# Antibody variants against a DUF1259 protein

The target is a DUF1259 domain-containing protein from Weizmannia acidilactici.

Target sequence (residues unprefixed): MIVSHPFCVVQRLRNINATILGRRTRSTLSLPFALSFENNRNGRTLNLGETVILENEINPFLTALRKRGITVTAVHNHRLFDSPRLMYMHWENVGNPFEFAQNSISTAKEAGLF

Starting Fv (heavy chain H: and light chain L:, each numbered sequentially): VH: QVQLQQSGAELVKPGASVKLSCKASGYTFTRSEMNWVRQRPEQGLEWIGWIIPKSGKTQYNEKFKGKATLTTDTSSSTAYMQLSRLTSEDSAVYFCARLPLDTNEYYWGQGTLVTVSA VL: DIVMTQSPATLSVTPGDRVSLSCRASQSVEFFLHWYQQKSHESPRLLIKYAKVLESGIPSRFSGSGSGSDFTLSINSVEPEDVGVYYCQNVGIDTFTFGAGTKLELK

The predicted pose of the binder on its target:
Amino acid sequence: MIVSHPFCVVQRLRNINATILGRRTRSTLSLPFALSFENNRNGRTLNLGETVILENEINPFLTALRKRGITVTAVHNHRLFDSPRLMYMHWENVGNPFEFAQNSISTAKEAGLF
Amino acid sequence: QVQLQQSGAELVKPGASVKLSCKASGYTFTRSEMNWVRQRPEQGLEWIGWIIPKSGKTQYNEKFKGKATLTTDTSSSTAYMQLSRLTSEDSAVYFCARLPLDTNEYYWGQGTLVTVSA
Amino acid sequence: DIVMTQSPATLSVTPGDRVSLSCRASQSVEFFLHWYQQKSHESPRLLIKYAKVLESGIPSRFSGSGSGSDFTLSINSVEPEDVGVYYCQNVGIDTFTFGAGTKLELK
Repeated sequence: MIVSHPFCVVQRLRNINATILGRRTRSTLSLPFALSFENNRNGRTLNLGETVILENEINPFLTALRKRGITVTAVHNHRLFDSPRLMYMHWENVGNPFEFAQNSISTAKEAGLF
Repeated sequence: QVQLQQSGAELVKPGASVKLSCKASGYTFTRSEMNWVRQRPEQGLEWIGWIIPKSGKTQYNEKFKGKATLTTDTSSSTAYMQLSRLTSEDSAVYFCARLPLDTNEYYWGQGTLVTVSA
Repeated sequence: DIVMTQSPATLSVTPGDRVSLSCRASQSVEFFLHWYQQKSHESPRLLIKYAKVLESGIPSRFSGSGSGSDFTLSINSVEPEDVGVYYCQNVGIDTFTFGAGTKLELK
């Protein structure tokens, strides 16, 4: 069971060798993999996922999430001056938070994000 | 049913290398990471690392970098761990273990005893 | 590096006792913690996943609680077959850490 907070956030940084404006970055604003869970109703929560993602990882991760019935809701960049190109993907559902966490993490590994 | 069948016991000399195998059956090998765990006599469990068969990507416990090398052969659904430059401190039981990418099936192999003796 | 500290190291009990085993993480691990039982000369057996979810086939006398950095495995009424070593494990995205274990033995 997720702890009784209004929501719980799981955060990690991806290990990508990236620069912004020529400077190396390890910021939570540039390299996050994050999950949040909130608004628990009878064991079902609002589940949100966000990750930095490389261009060649997008379709594999999207396809694998969709096979598990998870809605992909956004794919976009945050910045103009990064190297390599950093994209960001968002996915979500309402459901069992343990199942969402396990599916998100296992799908990320399957797609090579970790 | 899911099975992880590990190779047989090894008796080796210090300085040698050994390659242990873990053959998986009863599930889709490429959808799960494979973990390796060491248990020395009368001691607890030590995580060595994992490998994702689909991508070949690995992650190691820092203690085992340079000691352990993880590979797979997806055509035979077999994971391998090579241990190098063995010393007596490497004498242990080594387990492979499936952790879930599929929530229904968790399994540990039976363990492989490695004895390093002069 | 996350350190998982289990206490007590050894717990001697009588069948029927209610027991609690503690696992403390050096930093928050949210709910990414599993509990295992290992009997002598056997592979570890998963008991509880994600701090509190009982694995299929595990007796209902086992339960897990806690979150963040403090976790407890409870056995409501110990049976003689419960003798063994109990491990907690942090299951991170990219690394895993076991505690040193709690040995459960009968008086």

All structures and binding effects here are computed predictions, not measurements.

## 1. L:Y50D

Problem: Is predicted binding lost with L:Y50D?

Solution: Yes, it declines sharply, and no reliable pose emerges. In CDR-L2, L:Y50 rests against target F98 and hydrogen-bonds to Q102. A short, charged aspartate probably cannot replace the ring on this helical surface. The starting Fv remains the working design.

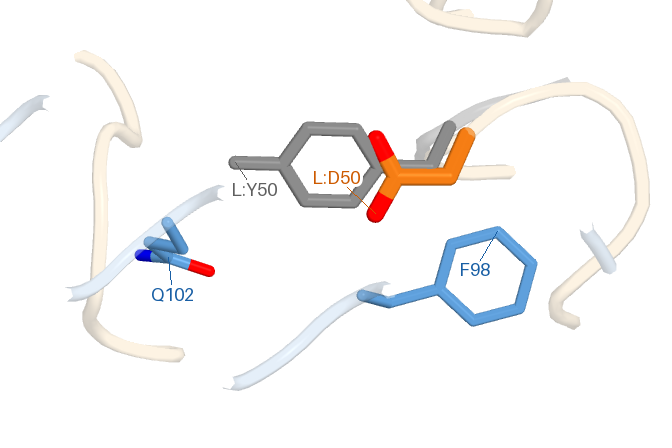
L:Y50D overlaid on the earlier pose near F98 and Q102, with the old side chain gray, the new one orange and target residues blue. The close-ups each come from a single predicted structure, whose polar contacts are dashed; a bond that most other predictions lack is treated as absent in the text.

## 2. L:F31W and L:Y50F

Problem: True or false: L:F31W with L:Y50F strengthens predicted binding.

Solution: False; it is essentially unchanged, and neither is kept. In CDR-L1, tryptophan retains the phenylalanine's contacts with F37, F98 and A101, though not I2. L:F50 lies against F98 and Q102 without the hydrogen bond. Both positions stay aromatic, which plausibly preserves the fit.

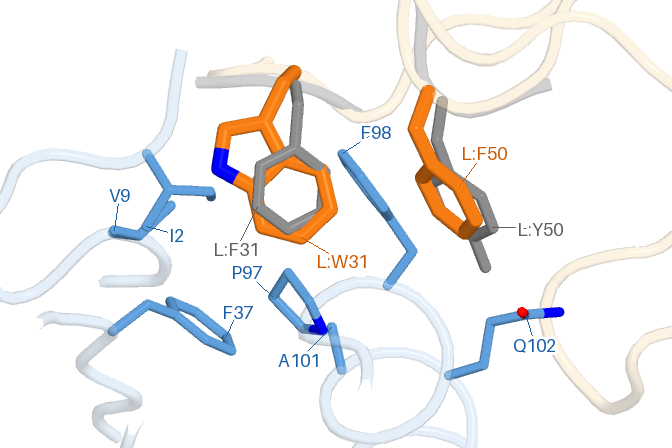
L:F31W and L:Y50F beside I2, F37, F98, A101 and Q102.

## 3. L:F31E

Problem: Predict the direction in which L:F31E shifts affinity.

Solution: Downward; affinity likely drops steeply, and the model finds no convincing pose. L:F31 nestles among I2, F37, F98 and A101, all nonpolar. Glutamate would have to shed water there with no opposite charge to compensate.

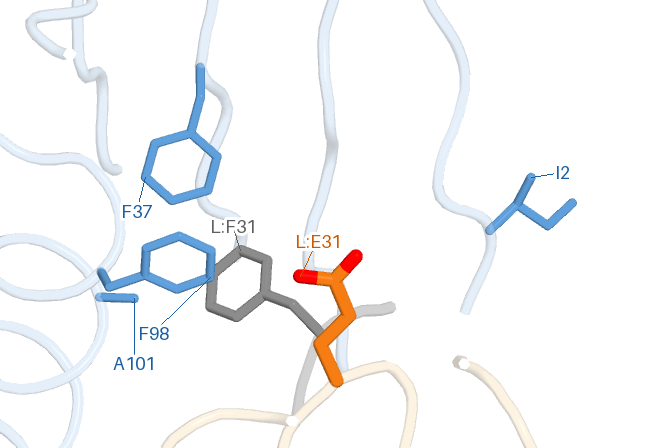
L:F31E beside I2, F37, F98 and A101.

## 4. L:Y50F

Problem: Would swapping the working design for the L:Y50F variant improve predicted binding?

Solution: No, it's a lateral change and is not adopted. Removing the hydroxyl ends the hydrogen bond to Q102, but the ring still meets F98 and Q102. Set beside L:Y50D, this suggests that the ring matters more than the bond.

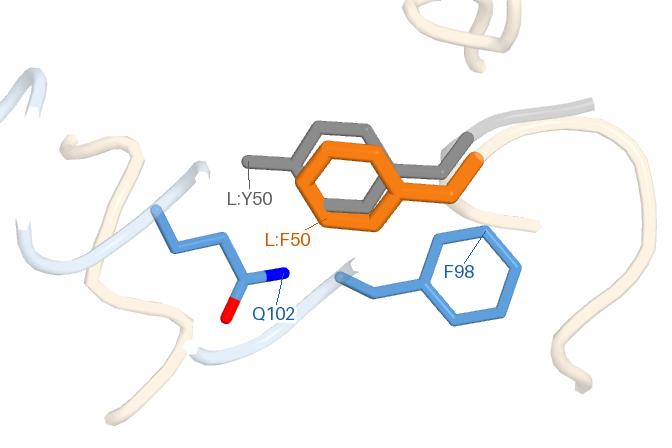
L:Y50F beside F98 and Q102.

## 5. H:L101Q

Problem: Is the H:L101Q variant predicted to hold the target more tightly?

Solution: Seemingly not; its grip stays similar, so leucine remains. This CDR-H3 residue only grazes Q102, and glutamine only grazes Q102 and S106. With so little contact in this design, added polarity apparently matters little.

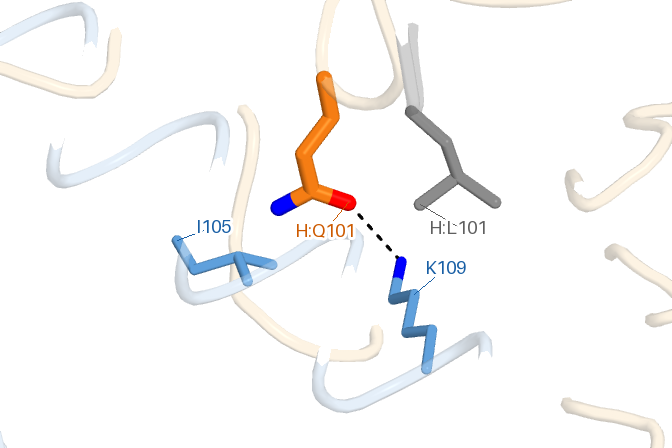
H:L101Q near I105 and K109, with the old binder overlaid on the new pose.

## 6. H:E33R and L:F31Q

Problem: Is predicted binding lost with H:E33R and L:F31Q?

Solution: Yes, it falls heavily, leaving no dependable pose. H:E33 in CDR-H1 forms a salt bridge with K109, which arginine would be expected to repel. Glutamine meanwhile puts a polar group into the nonpolar site of L:F31. Either could be responsible.

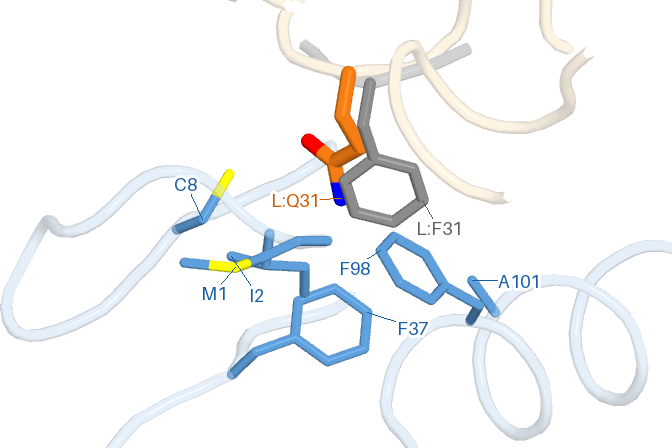
L:F31Q overlaid on the earlier pose near I2, F37, F98 and A101.

## 7. H:P100V and H:D102Y

Problem: True or false: H:P100V with H:D102Y strengthens predicted binding.

Solution: True, it improves, and this becomes the working design. Both original CDR-H3 residues merely brush Q102. H:V100 makes no lasting contact, but H:Y102 lies against R68, N103, S106, T107 and E110. It hydrogen-bonds to T107 and E110, with backbone-mediated bonds to Q102 and S106. H:N104 also gains contact with Q102.

The tyrosine supplies the visible new contacts, but replacing proline may reshape the loop, so neither mutation alone can be credited.

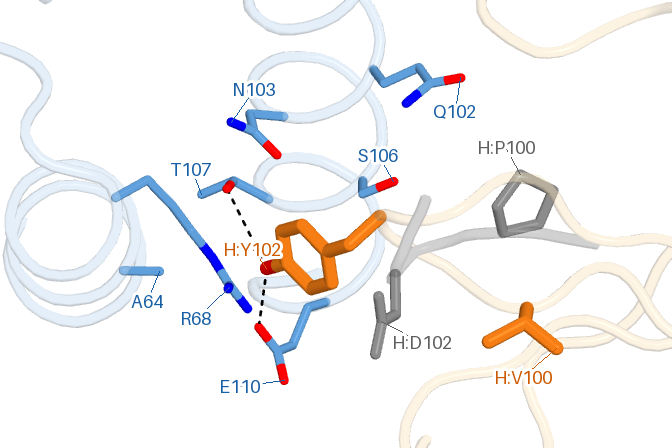
H:P100V and H:D102Y near R68, Q102, N103, S106, T107 and E110.

## 8. L:E30K and L:Y50S

Problem: Predict the direction in which L:E30K with L:Y50S shifts affinity.

Solution: Downward; affinity likely plunges, with no trustworthy pose. L:E30 in CDR-L1 now lies against strand residues C8 and V9, having paired with R12 in the starting design. Lysine reverses its charge, while serine removes the ring from F98 and Q102. The two effects cannot be separated.

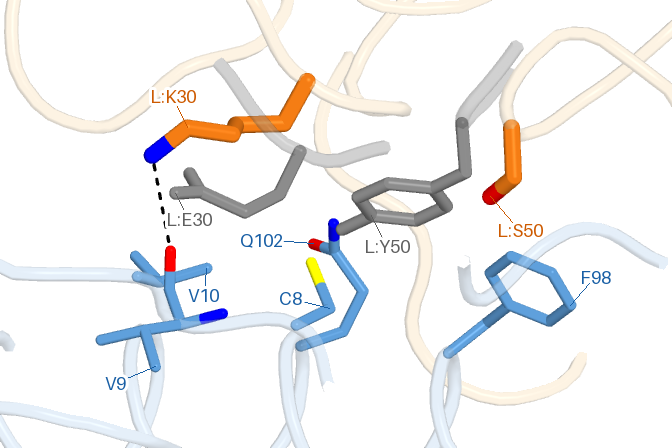
L:E30K and L:Y50S near C8, V9, V10, F98 and Q102.

## 9. H:Y102R

Problem: Would swapping the working design for the H:Y102R variant improve predicted binding?

Solution: Yes, an improvement, and it is carried forward alongside H:V100. The tyrosine's broad contacts give way to just a backbone hydrogen bond with R68. However, H:L101 gains a backbone bond to R68, H:N104 bonds to N103 and S106, and H:R31 is no longer close to the similarly charged K67 and R68.

The arginine's own contacts do not explain the gain, which may come from the loop settling differently.

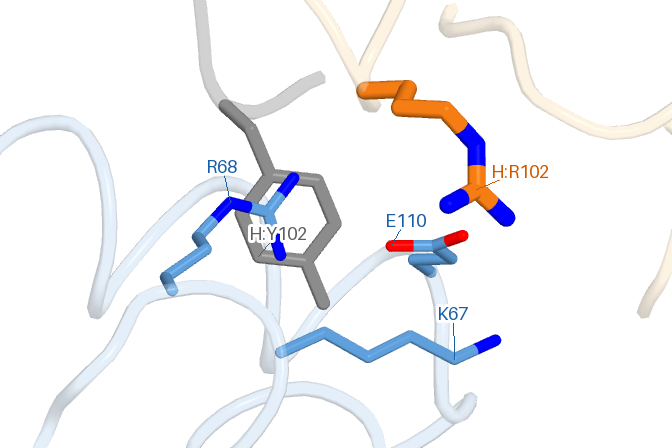
H:Y102R near K67, R68 and E110, with the old binder overlaid on the new pose.

## 10. H:L101Y

Problem: Is the H:L101Y variant predicted to hold the target more tightly?

Solution: Seemingly not; its grip loosens greatly. H:L101 now sits against S106, K109 and E110, with backbone hydrogen bonds to R68 and S106. Tyrosine keeps only the contacts with K109 and E110. H:N104 also loses its hydrogen bonds, and H:W50 leaves F114. A position that tolerated glutamine when it was peripheral now seems too snug for a bulky ring.

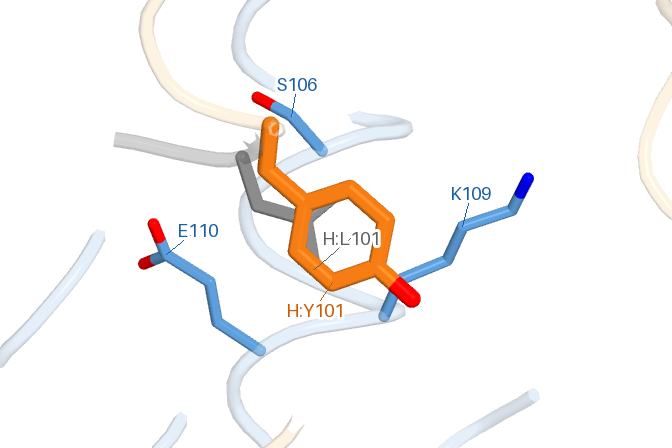
H:L101Y beside S106, K109 and E110.

## 11. L:I93E

Problem: Is predicted binding lost with L:I93E?

Solution: Yes, it declines severely, and no credible pose remains. L:I93 in CDR-L3 fits among V10, R12, F33, I105 and F114, and makes a backbone hydrogen bond with K109. Despite the nearby positive residues, this site is mostly hydrophobic and probably penalizes a buried carboxylate.

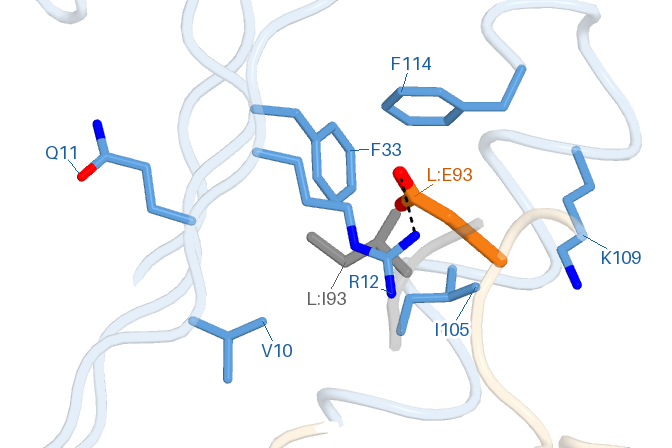
L:I93E beside V10, R12, F33, I105, K109 and F114.

## 12. H:N104S and H:E105K

Problem: True or false: H:N104S with H:E105K strengthens predicted binding.

Solution: False; it gets weaker. In CDR-H3, H:N104 contacts Q102 and hydrogen-bonds to N103 and S106, whereas the shorter serine only skims Q102. H:L101 also loses its hold on R68 and K109. Neither H:E105 nor H:K105 steadily touches the target. The missing amide is a plausible cause, though the charge reversal could act indirectly.

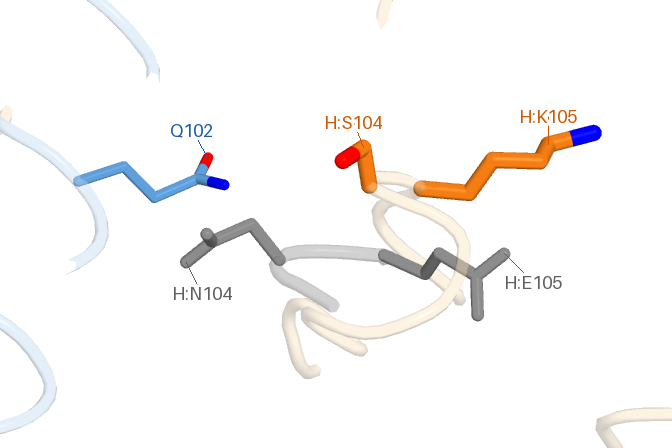
H:N104S and H:E105K with target Q102, the old binder overlaid on the new pose.

## 13. H:K57V and L:Y50I

Problem: Predict the direction in which H:K57V with L:Y50I shifts affinity.

Solution: Downward; affinity likely drops a long way, and the pose becomes uncertain. Although close to positive R14, H:K57 in CDR-H2 hydrogen-bonds to the G112 backbone and leans on G112 and F114. Valine lacks that reach and the amino group. Isoleucine at L:50 stays hydrophobic but offers F98 no flat ring. Either loss, or both, may matter.

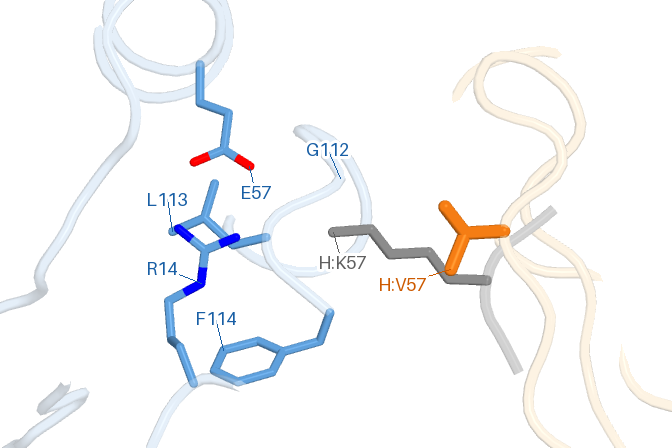
H:K57V near R14, G112, L113 and F114.

## 14. H:I52E and H:R102I

Problem: Would swapping the working design for the H:I52E and H:R102I variant improve predicted binding?

Solution: No, a major setback, with no well-defined pose. H:I52 in CDR-H2 rests against K109. Glutamate could in principle pair with that lysine, but it sacrifices nonpolar contact and adds charge near H:E33. Branched isoleucine at H:102 might disturb the backbone bond with R68. The blame cannot be assigned.

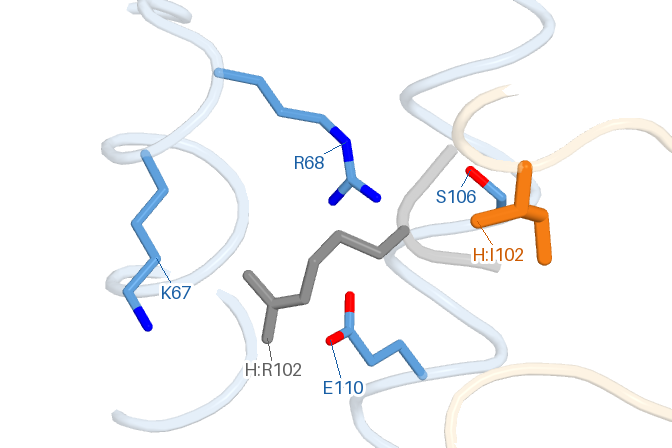
H:R102I overlaid on the earlier pose near K67, R68, S106 and E110.

## 15. H:L101P and L:Y50W

Problem: Is the H:L101P and L:Y50W variant predicted to hold the target more tightly?

Solution: Seemingly not; its grip slackens drastically. Proline, which restricts the backbone and has no amide hydrogen, loses the leucine's bonds and packing and scarcely reaches R68. H:N104 loses its hydrogen bonds too. L:W50 still covers F98 and Q102, so the contacts point toward CDR-H3, although neither mutation is tested alone.

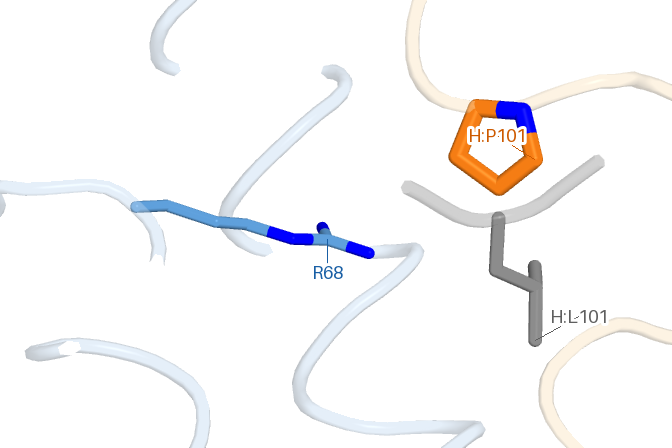
H:L101P near R68, with the old binder overlaid on the new pose.

## 16. H:I52F and L:K52R

Problem: Is predicted binding lost with H:I52F and L:K52R?

Solution: Yes, it declines. In CDR-L2, L:K52 has no stable contact in the working design, whereas arginine reaches F98 and hydrogen-bonds to the M1 backbone. But H:F52 meets E110 instead of K109, H:L101 loses R68 and E110, and H:R102 comes close to the positive charge of R68. The new light-chain contacts apparently do not offset these shifts.

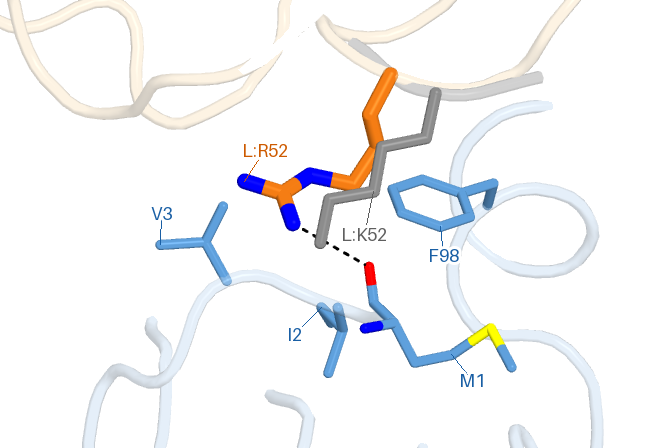
L:K52R near M1, I2, V3 and F98.

## 17. H:I52F

Problem: True or false: H:I52F alone strengthens predicted binding.

Solution: False; it gets weaker. Isoleucine sits firmly against K109, while phenylalanine only glances off K109 and E110. Again H:L101 loses R68 and E110, and H:R102 nears the charge of R68. The larger ring seems to unsettle CDR-H3, which could also account for the previous variant's decline.

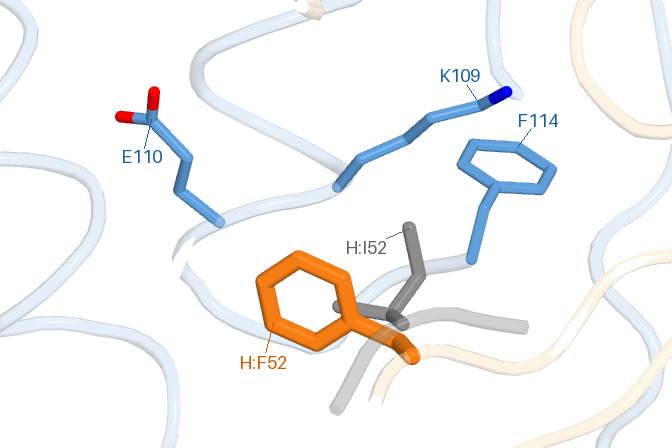
H:I52F beside K109, E110 and F114.

## The final design

The best design is variant 9, which differs from the start by H:P100V and H:D102R, the latter reached by way of tyrosine. It is predicted to bind far better than the starting Fv, with moderate confidence in the modelled interface.

Final sequence: VH: QVQLQQSGAELVKPGASVKLSCKASGYTFTRSEMNWVRQRPEQGLEWIGWIIPKSGKTQYNEKFKGKATLTTDTSSSTAYMQLSRLTSEDSAVYFCARLVLRTNEYYWGQGTLVTVSA VL: DIVMTQSPATLSVTPGDRVSLSCRASQSVEFFLHWYQQKSHESPRLLIKYAKVLESGIPSRFSGSGSGSDFTLSINSVEPEDVGVYYCQNVGIDTFTFGAGTKLELK

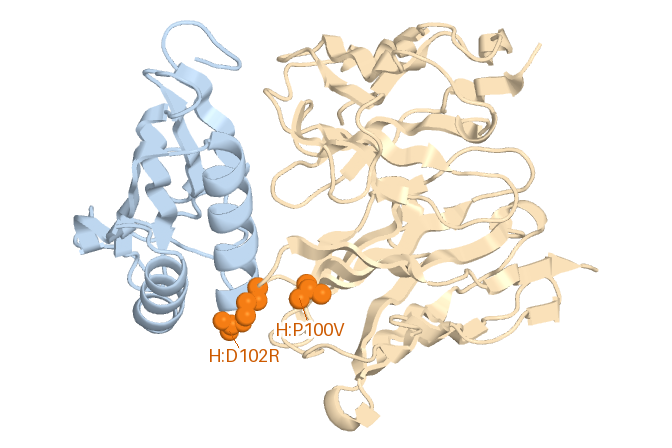
The final complex, with the target pale blue, the binder pale orange and side chains that differ from the start as orange spheres.

## What this target wants from a binder

The predictions favor a light chain that covers the target's nonpolar surfaces. That means an aromatic at L:31 against F37, F98 and A101, tyrosine or phenylalanine at L:50 against F98, and isoleucine at L:93 among V10, F33, I105 and F114. An acidic residue at any of these positions is strongly disfavored, while the L:Y50 hydroxyl appears dispensable.

On the heavy chain, they favor isoleucine over phenylalanine at H:52, beside K109. The best model also pairs H:E33 with K109, H:K57 with the G112 backbone and L:D94 with R12, though none of these is tested alone.

The predicted gains come from CDR-H3. With H:V100 in place, the predictions favor arginine over tyrosine at H:102, leucine at H:101 against S106, K109 and E110, and probably asparagine at H:104 for bonds to N103 and S106. They argue against a bulky ring at H:101, possibly proline there too, and changes nearby that break this loop's hydrogen bonds with R68, N103 and S106.